# Designing a minibinder for a Streptomyces response regulator

The starting design is a helical, 69-residue minibinder that rests its first and third helices against a Streptomyces response regulator receiver domain-containing protein.

Target sequence: MTAVPGPITVVIADDERTVRESLALILEAQPDLEVVATAADGETALRTCTELRPDVALLDVRMPGRDGLWVLAALAGRGLVGPGPGAVQVLMLTTFDHARYQADAVAHGARGVLLKSLPWEELVAQVRAAHGARHRG

Starting design: SRIEAFAALLQIFNRAGNVPERARESGGEDPEKALDEIEREGLRIIEENDLEEYKPDFLSYMKRIREEQ

In silico complex, binder last:
Amino acid sequence: MTAVPGPITVVIADDERTVRESLALILEAQPDLEVVATAADGETALRTCTELRPDVALLDVRMPGRDGLWVLAALAGRGLVGPGPGAVQVLMLTTFDHARYQADAVAHGARGVLLKSLPWEELVAQVRAAHGARHRG
Amino acid sequence: SRIEAFAALLQIFNRAGNVPERARESGGEDPEKALDEIEREGLRIIEENDLEEYKPDFLSYMKRIREEQ
Repeated sequence: MTAVPGPITVVIADDERTVRESLALILEAQPDLEVVATAADGETALRTCTELRPDVALLDVRMPGRDGLWVLAALAGRGLVGPGPGAVQVLMLTTFDHARYQADAVAHGARGVLLKSLPWEELVAQVRAAHGARHRG
Repeated sequence: SRIEAFAALLQIFNRAGNVPERARESGGEDPEKALDEIEREGLRIIEENDLEEYKPDFLSYMKRIREEQ
């Protein structure tokens, strides 16, 4: 057996408890993933991602007050988003797929925009791909 | 399985959350009827998969979505 690297660390931000807990359960069922924190609002998400520097952040676009795009922009302004090692790879989550949201999120440095309705296997694959893309940079 | 049960519940939350947006865009869809059907399906998923812990959260969410109509 080759040495096993540490798990891919994930932060989940969504204002709806059931959504946060469902996403956490799905991701933590994977042996290579660890949800290191969840956040119910944007300010908590920004603080948590800044402090923990997770490999991947899943940010709900629509949160009351400071929304997910605000969090993304704030992380980018702090130099915490991008392709380099140690950067947080951001995947935005949305209930509604508009091409404009995808363009705006990528322009601010997100790896992509995912529908919350995505099959869970694909959600897991996207988290893994976001982490892998960091190593290519 | 437990993963599939939570994934199904996520789908219910996503479908309900889209009803106000679809109503504004479509003009012809009956959002109250759509939300009633979604709620019924969500409650069935909760009951069939032993997810009663999440029932209050789900019903509160459905109330908020209806108030956005």

Binder helix 1 covers a largely nonpolar target surface including Val19, Leu23, Leu25 and Trp120, and reaches the loop carrying Thr95 and Phe96. Helix 3 meets the target's charged Glu16, Arg17 and Glu21.

All structures and binding effects here are computed and would need confirming by experiment. Each variant makes replacements in the parent sequence, meaning the best binder so far.

## Variant 1

Problem: Is the target predicted to be bound less tightly after Ala7→Val?

Solution: Yes, less tightly. Valine keeps alanine's contact with target Trp120 and adds Ile26, but binder Arg2 and Ile3 lose their packing. The branched side chain may displace the start of helix 1.

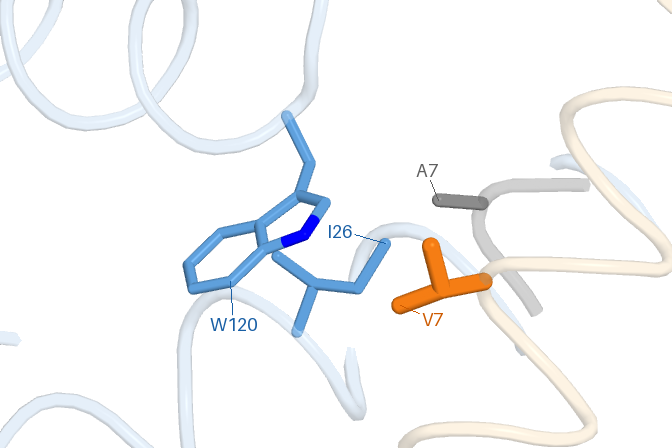
Ala7→Val beside target Ile26 and Trp120, with the old side chain gray, the new one orange and target residues blue. Each close-up shows one of several predicted models, with close polar atoms joined by dashes; the discussion ignores those that don't recur across predictions.

## Variant 2

Problem: How does Phe6→Glu stack up against the parent sequence on predicted binding?

Solution: Far behind it. Phenylalanine lies against target Ser22 and Leu25, whereas the variant cannot be placed reliably. Burying a charge there is probably costly.

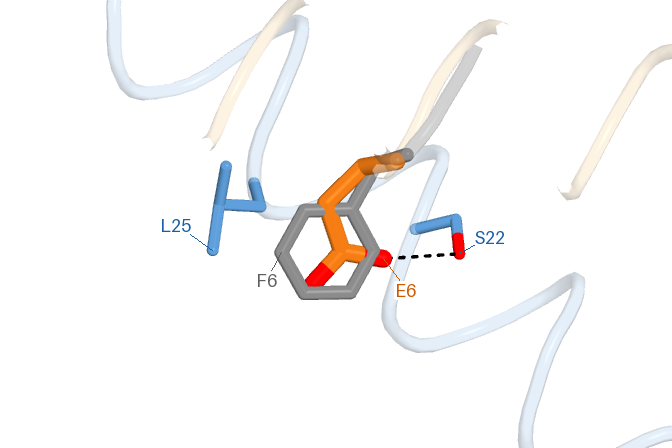
Phe6→Glu beside target Ser22 and Leu25.

## Variant 3

Problem: Does Arg2→Lys + Asn18→Glu + Glu25→Gln make a better predicted binder?

Solution: No, it is much the same. Position 2 leaves target Leu25, position 18 loses its hydrogen bond to the Thr95 backbone, and position 25 stops grazing Phe96. A new hydrogen bond from binder Asn14 to the target's Lys116 backbone may compensate.

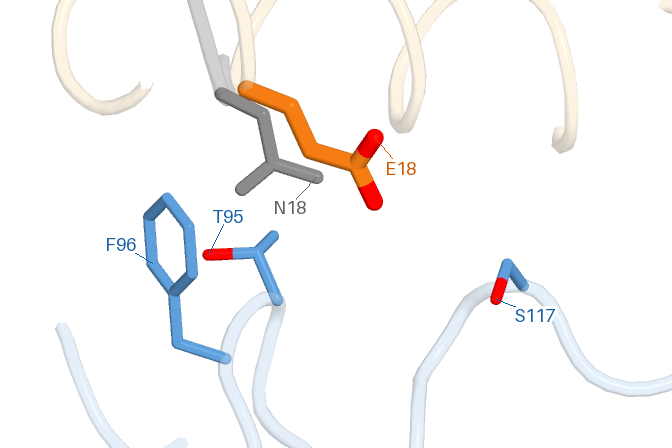
Asn18→Glu near target Thr95, Phe96 and Ser117.

## Variant 4

Problem: What is the expected affinity change for Phe6→Gln + Leu10→Tyr + Phe13→Leu?

Solution: A large decrease. The original side chains form a nonpolar stripe along helix 1, covering target Thr18, Val19, Ser22, Leu23 and Leu25. With all three changed, no dependable complex emerges, and blame cannot be apportioned.

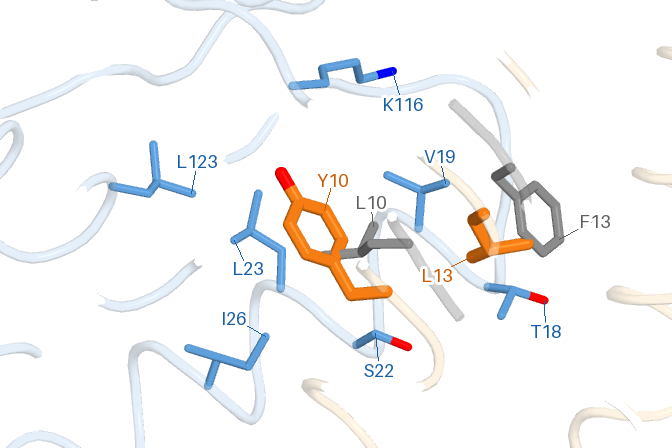
Leu10→Tyr + Phe13→Leu near target Thr18, Val19, Ser22 and Leu23.

## Variant 5

Problem: Explain whether Leu10→Tyr + Asp57→Glu + Arg64→His gains or loses affinity compared with the parent sequence.

Solution: It loses much of its predicted affinity, and its placement becomes uncertain. Tyrosine may crowd leucine's site by target Val19 and Leu23, while the other replacements could disturb salt bridges to target Arg17 and Glu16.

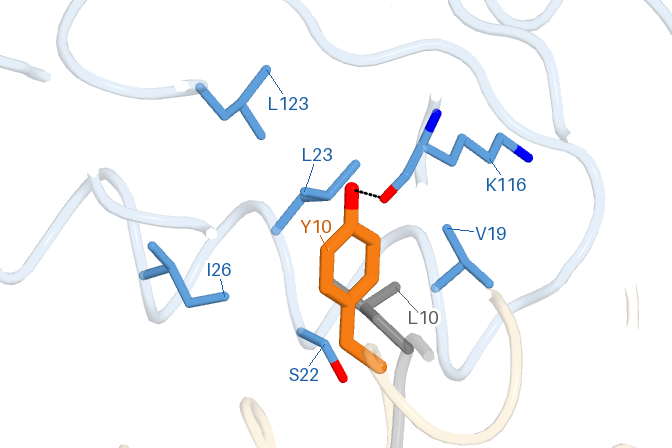
Leu10→Tyr near target Val19, Ser22 and Leu23.

## Variant 6

Problem: Is the target expected to be held less tightly after Phe13→Val + Glu25→Ile + Glu53→Pro?

Solution: Yes, far less tightly, with no trustworthy arrangement. Valine may be too short to cover target Glu16, Thr18 and Val19 as phenylalanine does. Proline removes a salt bridge to target Arg17 and could distort helix 3.

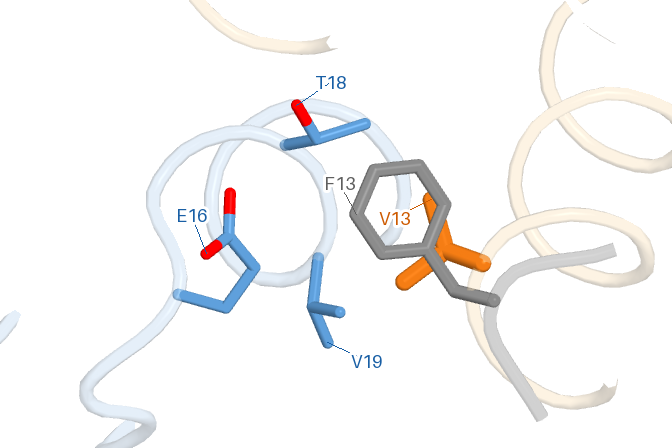
Phe13→Val beside target Glu16, Thr18 and Val19.

## Variant 7

Problem: How does Glu4→Arg + Glu25→Tyr + Tyr61→Leu compare with the parent sequence on modelled binding?

Solution: It falls far behind. In the parent, Glu4 hydrogen-bonds to target Trp120 and Tyr61 leans on target Glu16. Disturbing these may outweigh any attraction between arginine and target Glu121, but the variant's structure is too uncertain to tell.

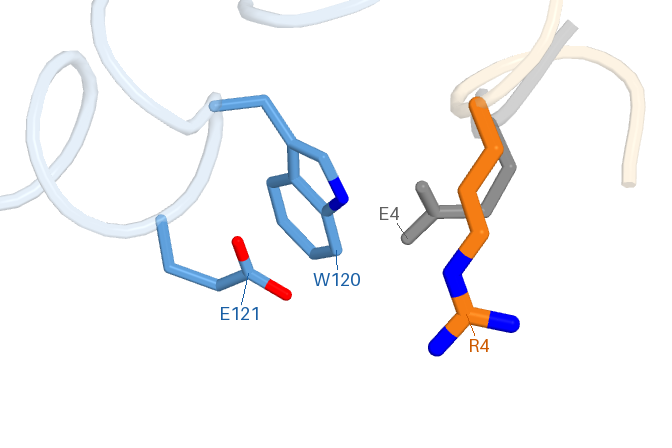
Glu4→Arg beside target Trp120 and Glu121.

## Variant 8

Problem: Does Phe6→His improve predicted binding?

Solution: Yes, it does. Histidine preserves the packing against target Ser22 and Leu25 and adds a hydrogen bond to Ser22, although binder Arg2 loses its contact. A compact, polar ring plausibly suits this partly polar spot. His6 joins the parent sequence.

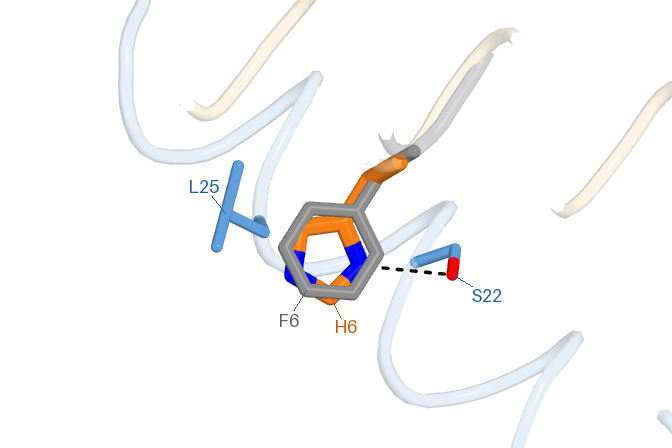
Phe6→His beside target Ser22 and Leu25.

## Variant 9

Problem: What affinity change is expected for Leu10→Phe + Phe13→Arg + Tyr54→Trp?

Solution: A steep decrease, without a credible binding mode. Possible causes are added bulk by target Leu23, a charge over target Val19, and loss of the tyrosine hydroxyl that bonds to target Glu21.

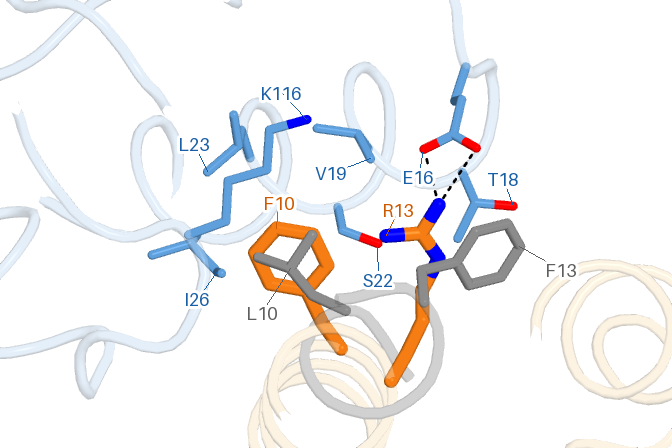
Leu10→Phe + Phe13→Arg near target Thr18, Val19 and Leu23.

## Variant 10

Problem: Explain whether Leu10→Tyr + Tyr54→Pro + Asp57→Glu gains or loses affinity.

Solution: Predicted affinity drops sharply, and the binder's position is unresolved. Tyrosine may again overfill position 10. Proline removes a ring lying against target Arg17, Thr18 and Glu21, while the longer acid could misalign the salt bridge to Arg17.

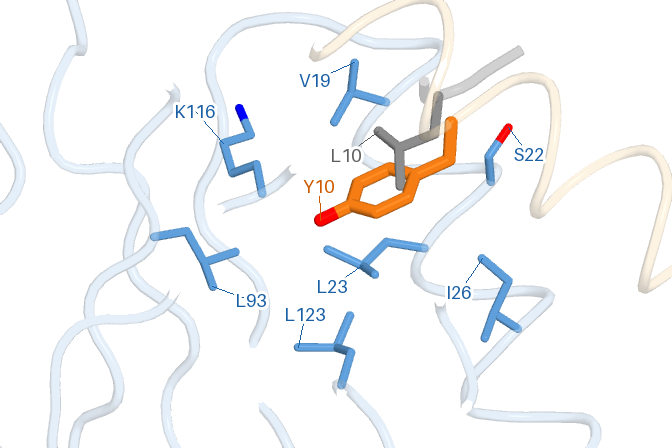
Leu10→Tyr near target Val19, Leu23 and Ile26.

## Variant 11

Problem: Is the target predicted to be bound less tightly after Leu10→Val + Phe13→Tyr + Glu21→His?

Solution: No, more tightly. Valine still reaches target Val19 and Leu23, and histidine keeps the contact with target Phe96. Tyrosine retains the ring's packing on target Thr18 and Val19, adding contact with Glu16 and a hydrogen bond to Thr18.

Elsewhere, binder Arg2 and Ile3 gain packing, while Gln11 loses its hydrogen bond to the target's Ser117 backbone. The new hydroxyl is a plausible contributor, but its effect is not isolated. All three replacements are carried forward.

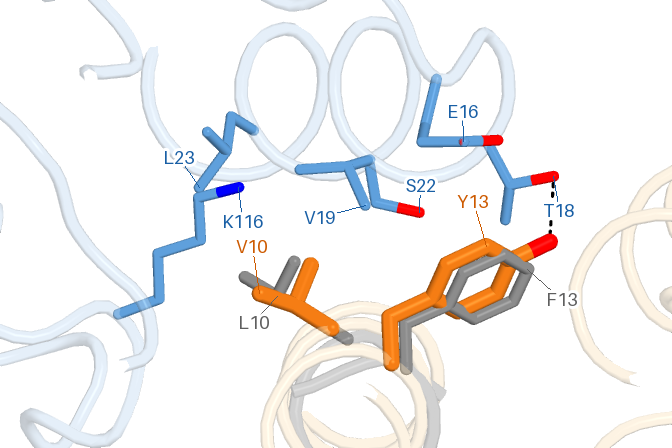
Phe13→Tyr + Leu10→Val near target Glu16, Thr18, Val19 and Leu23.

## Variant 12

Problem: How does Ile3→Val + Asn14→Asp + Asn18→Val stack up on computed binding?

Solution: Roughly level, so the parent sequence stays. Position 3 loses target Ala29, aspartate gains a hydrogen bond to target Thr95, and position 18 shifts from target Phe96 to Thr95. Gains and losses may cancel.

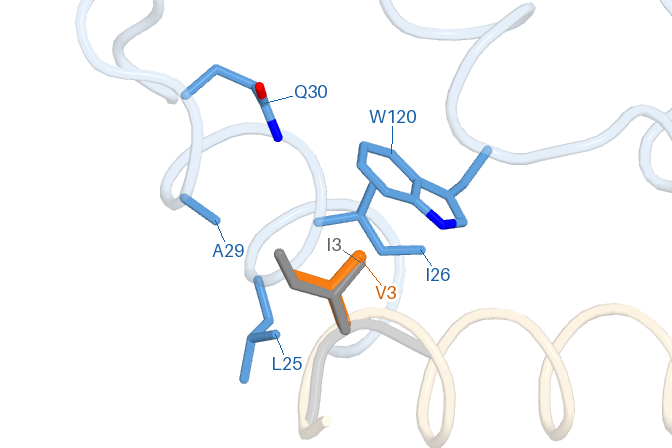
Ile3→Val near target Ile26, Ala29 and Trp120.

## Variant 13

Problem: Does Ile3→Tyr + His6→Tyr + Tyr13→Leu make a better predicted binder?

Solution: No, a far worse one, with no reliable fit. Larger rings may crowd the surface around target Ile26 and disrupt the hydrogen bond to Ser22. Leucine cannot supply tyrosine's bond to target Thr18.

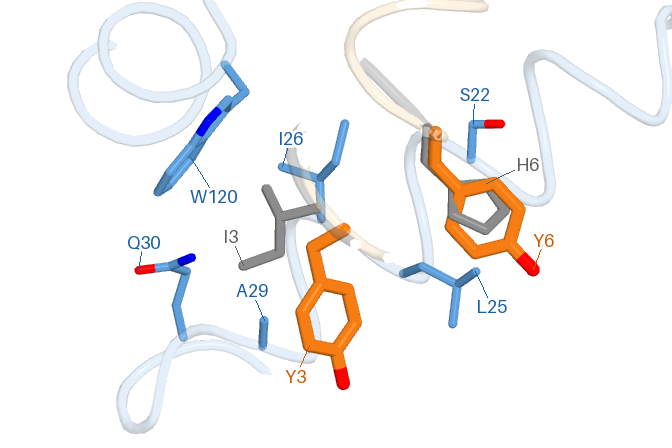
Ile3→Tyr + His6→Tyr near target Ser22, Ile26 and Trp120.

## Variant 14

Problem: What is the expected affinity change for Val10→Met + Tyr54→Ser + Arg64→His?

Solution: A large decrease. Methionine trades target Val19 for Ser22 while keeping Leu23. Serine merely brushes target Thr18, giving up tyrosine's packing and hydrogen bond to target Glu21. Binder positions 53 and 64 also lose their salt bridges. Weaker anchoring of helix 3 seems likely, though methionine may contribute.

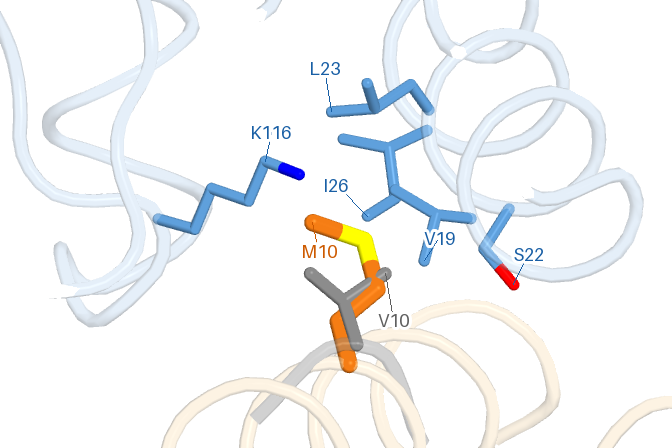
Val10→Met near target Val19, Ser22 and Leu23.

## Variant 15

Problem: Explain whether Asp50→Gly gains or loses affinity.

Solution: Neither; predicted affinity is about conserved. This loop position has no lasting contact with the target before or after, which probably explains the tolerance. Aspartate stays.

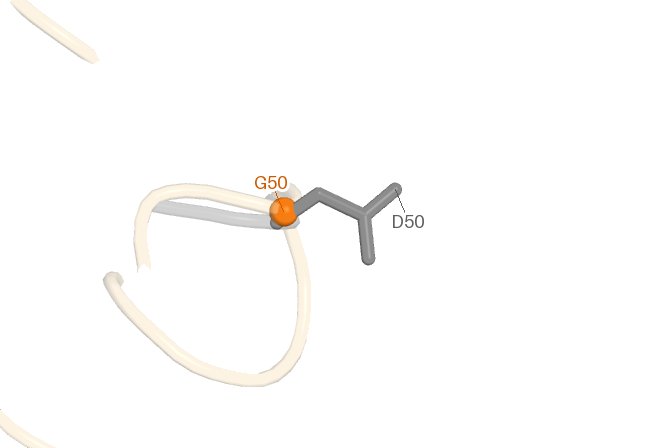
Asp50→Gly, with no target residue close enough to draw.

## Variant 16

Problem: Is looser binding predicted after Ala7→Gln + Leu9→Lys + Gln11→Glu?

Solution: Yes, far looser, and the complex is poorly defined. Glutamine may crowd alanine's space against target Trp120. The other replacements introduce charges where leucine meets target Thr18 and glutamine skims target Ser117 and Leu118.

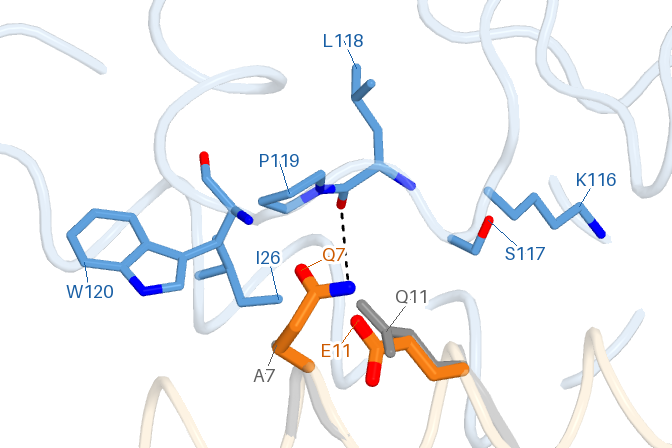
Ala7→Gln + Gln11→Glu near target Ser117, Leu118 and Trp120.

## Variant 17

Problem: Where does Glu53→Arg stand against the parent sequence on predicted binding?

Solution: Roughly level, and it is not kept. A salt bridge to target Arg17 becomes a like-charge pairing, but the like-charge pairing with target Glu21 disappears. Either charge has an unfavorable neighbor, which may explain the tie.

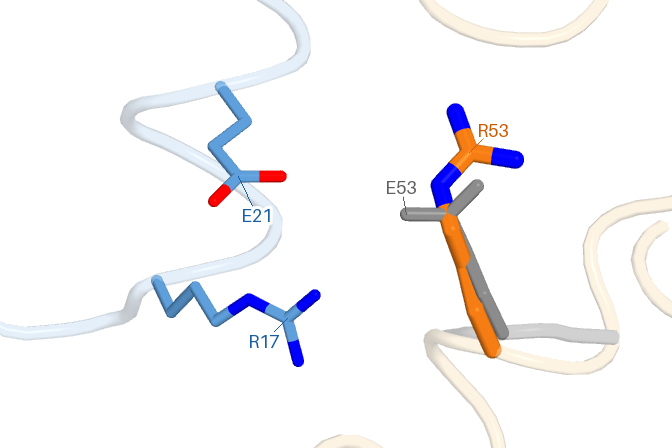
Glu53→Arg beside target Arg17 and Glu21.

## Variant 18

Problem: Does Ile3→Arg + Tyr13→Asn + Arg64→Tyr improve modelled binding?

Solution: No, it is far worse, with no convincing placement. Arginine brings charge to nonpolar target Ile26, Ala29 and Trp120, asparagine lacks the ring covering target Val19, and tyrosine cannot form the salt bridge to target Glu16. Any of these could matter.

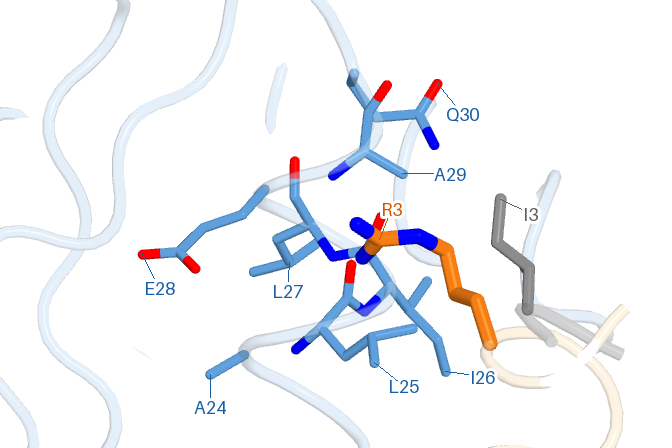
Ile3→Arg, laid onto the earlier design's pose, near target Leu25, Ile26 and Ala29.

## Variant 19

Problem: What affinity change is expected for Glu4→Asp?

Solution: None to speak of, so glutamate stays. Aspartate hydrogen-bonds to target Trp120, which glutamate now only grazes. The contacts do not explain why this brings no gain.

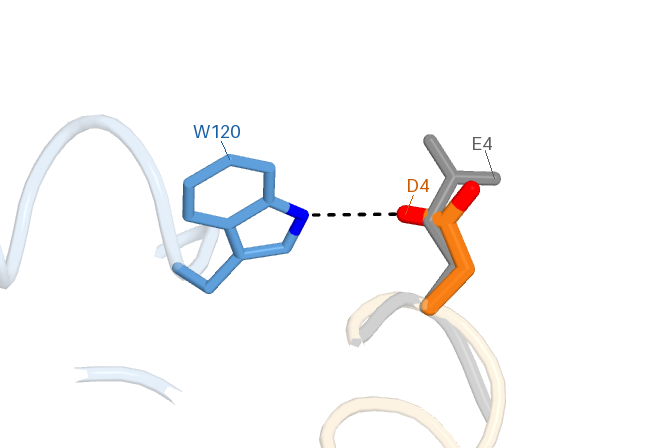
Glu4→Asp beside target Trp120.

## What this target wants

The best design is variant 11, carrying Phe6→His + Leu10→Val + Phe13→Tyr + Glu21→His. Its predicted binding is far better than the starting design's, with a confidently modelled interface.

Final design: SRIEAHAALVQIYNRAGNVPHRARESGGEDPEKALDEIEREGLRIIEENDLEEYKPDFLSYMKRIREEQ

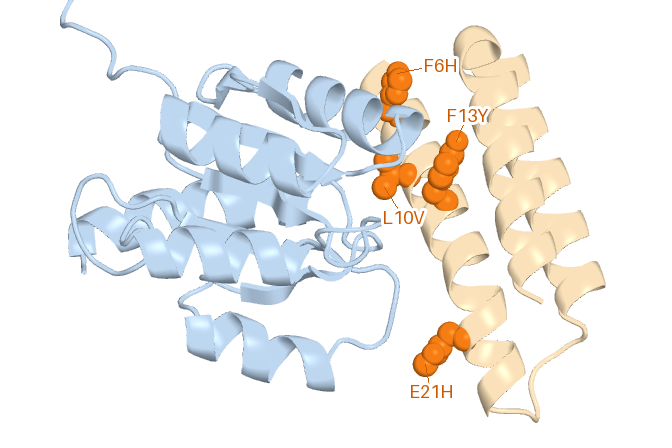
The final complex, with the target pale blue, the binder pale orange and side chains that differ from the start as orange spheres.

On binder helix 1, the predictions favor close packing with well-placed hydrogen bonds. Single replacements support histidine at 6, against target Ser22, and alanine at 7, against target Trp120. Combined replacements suggest modest aliphatic side chains at 3 and 10, and an aromatic ring at 13, preferably tyrosine bonding to target Thr18.

On helix 3, they favor keeping Tyr54 against target Glu21, Asp57 paired with target Arg17, and Tyr61 and Arg64 at target Glu16, though none is tested alone. Binder positions 18, 50 and 53 appear more tolerant, and either acid serves at 4.

The predictions disfavor glutamate at 6 and added bulk at 7. Less directly, they argue against aromatic residues at 10, losing the ring at 13, and proline in helix 3.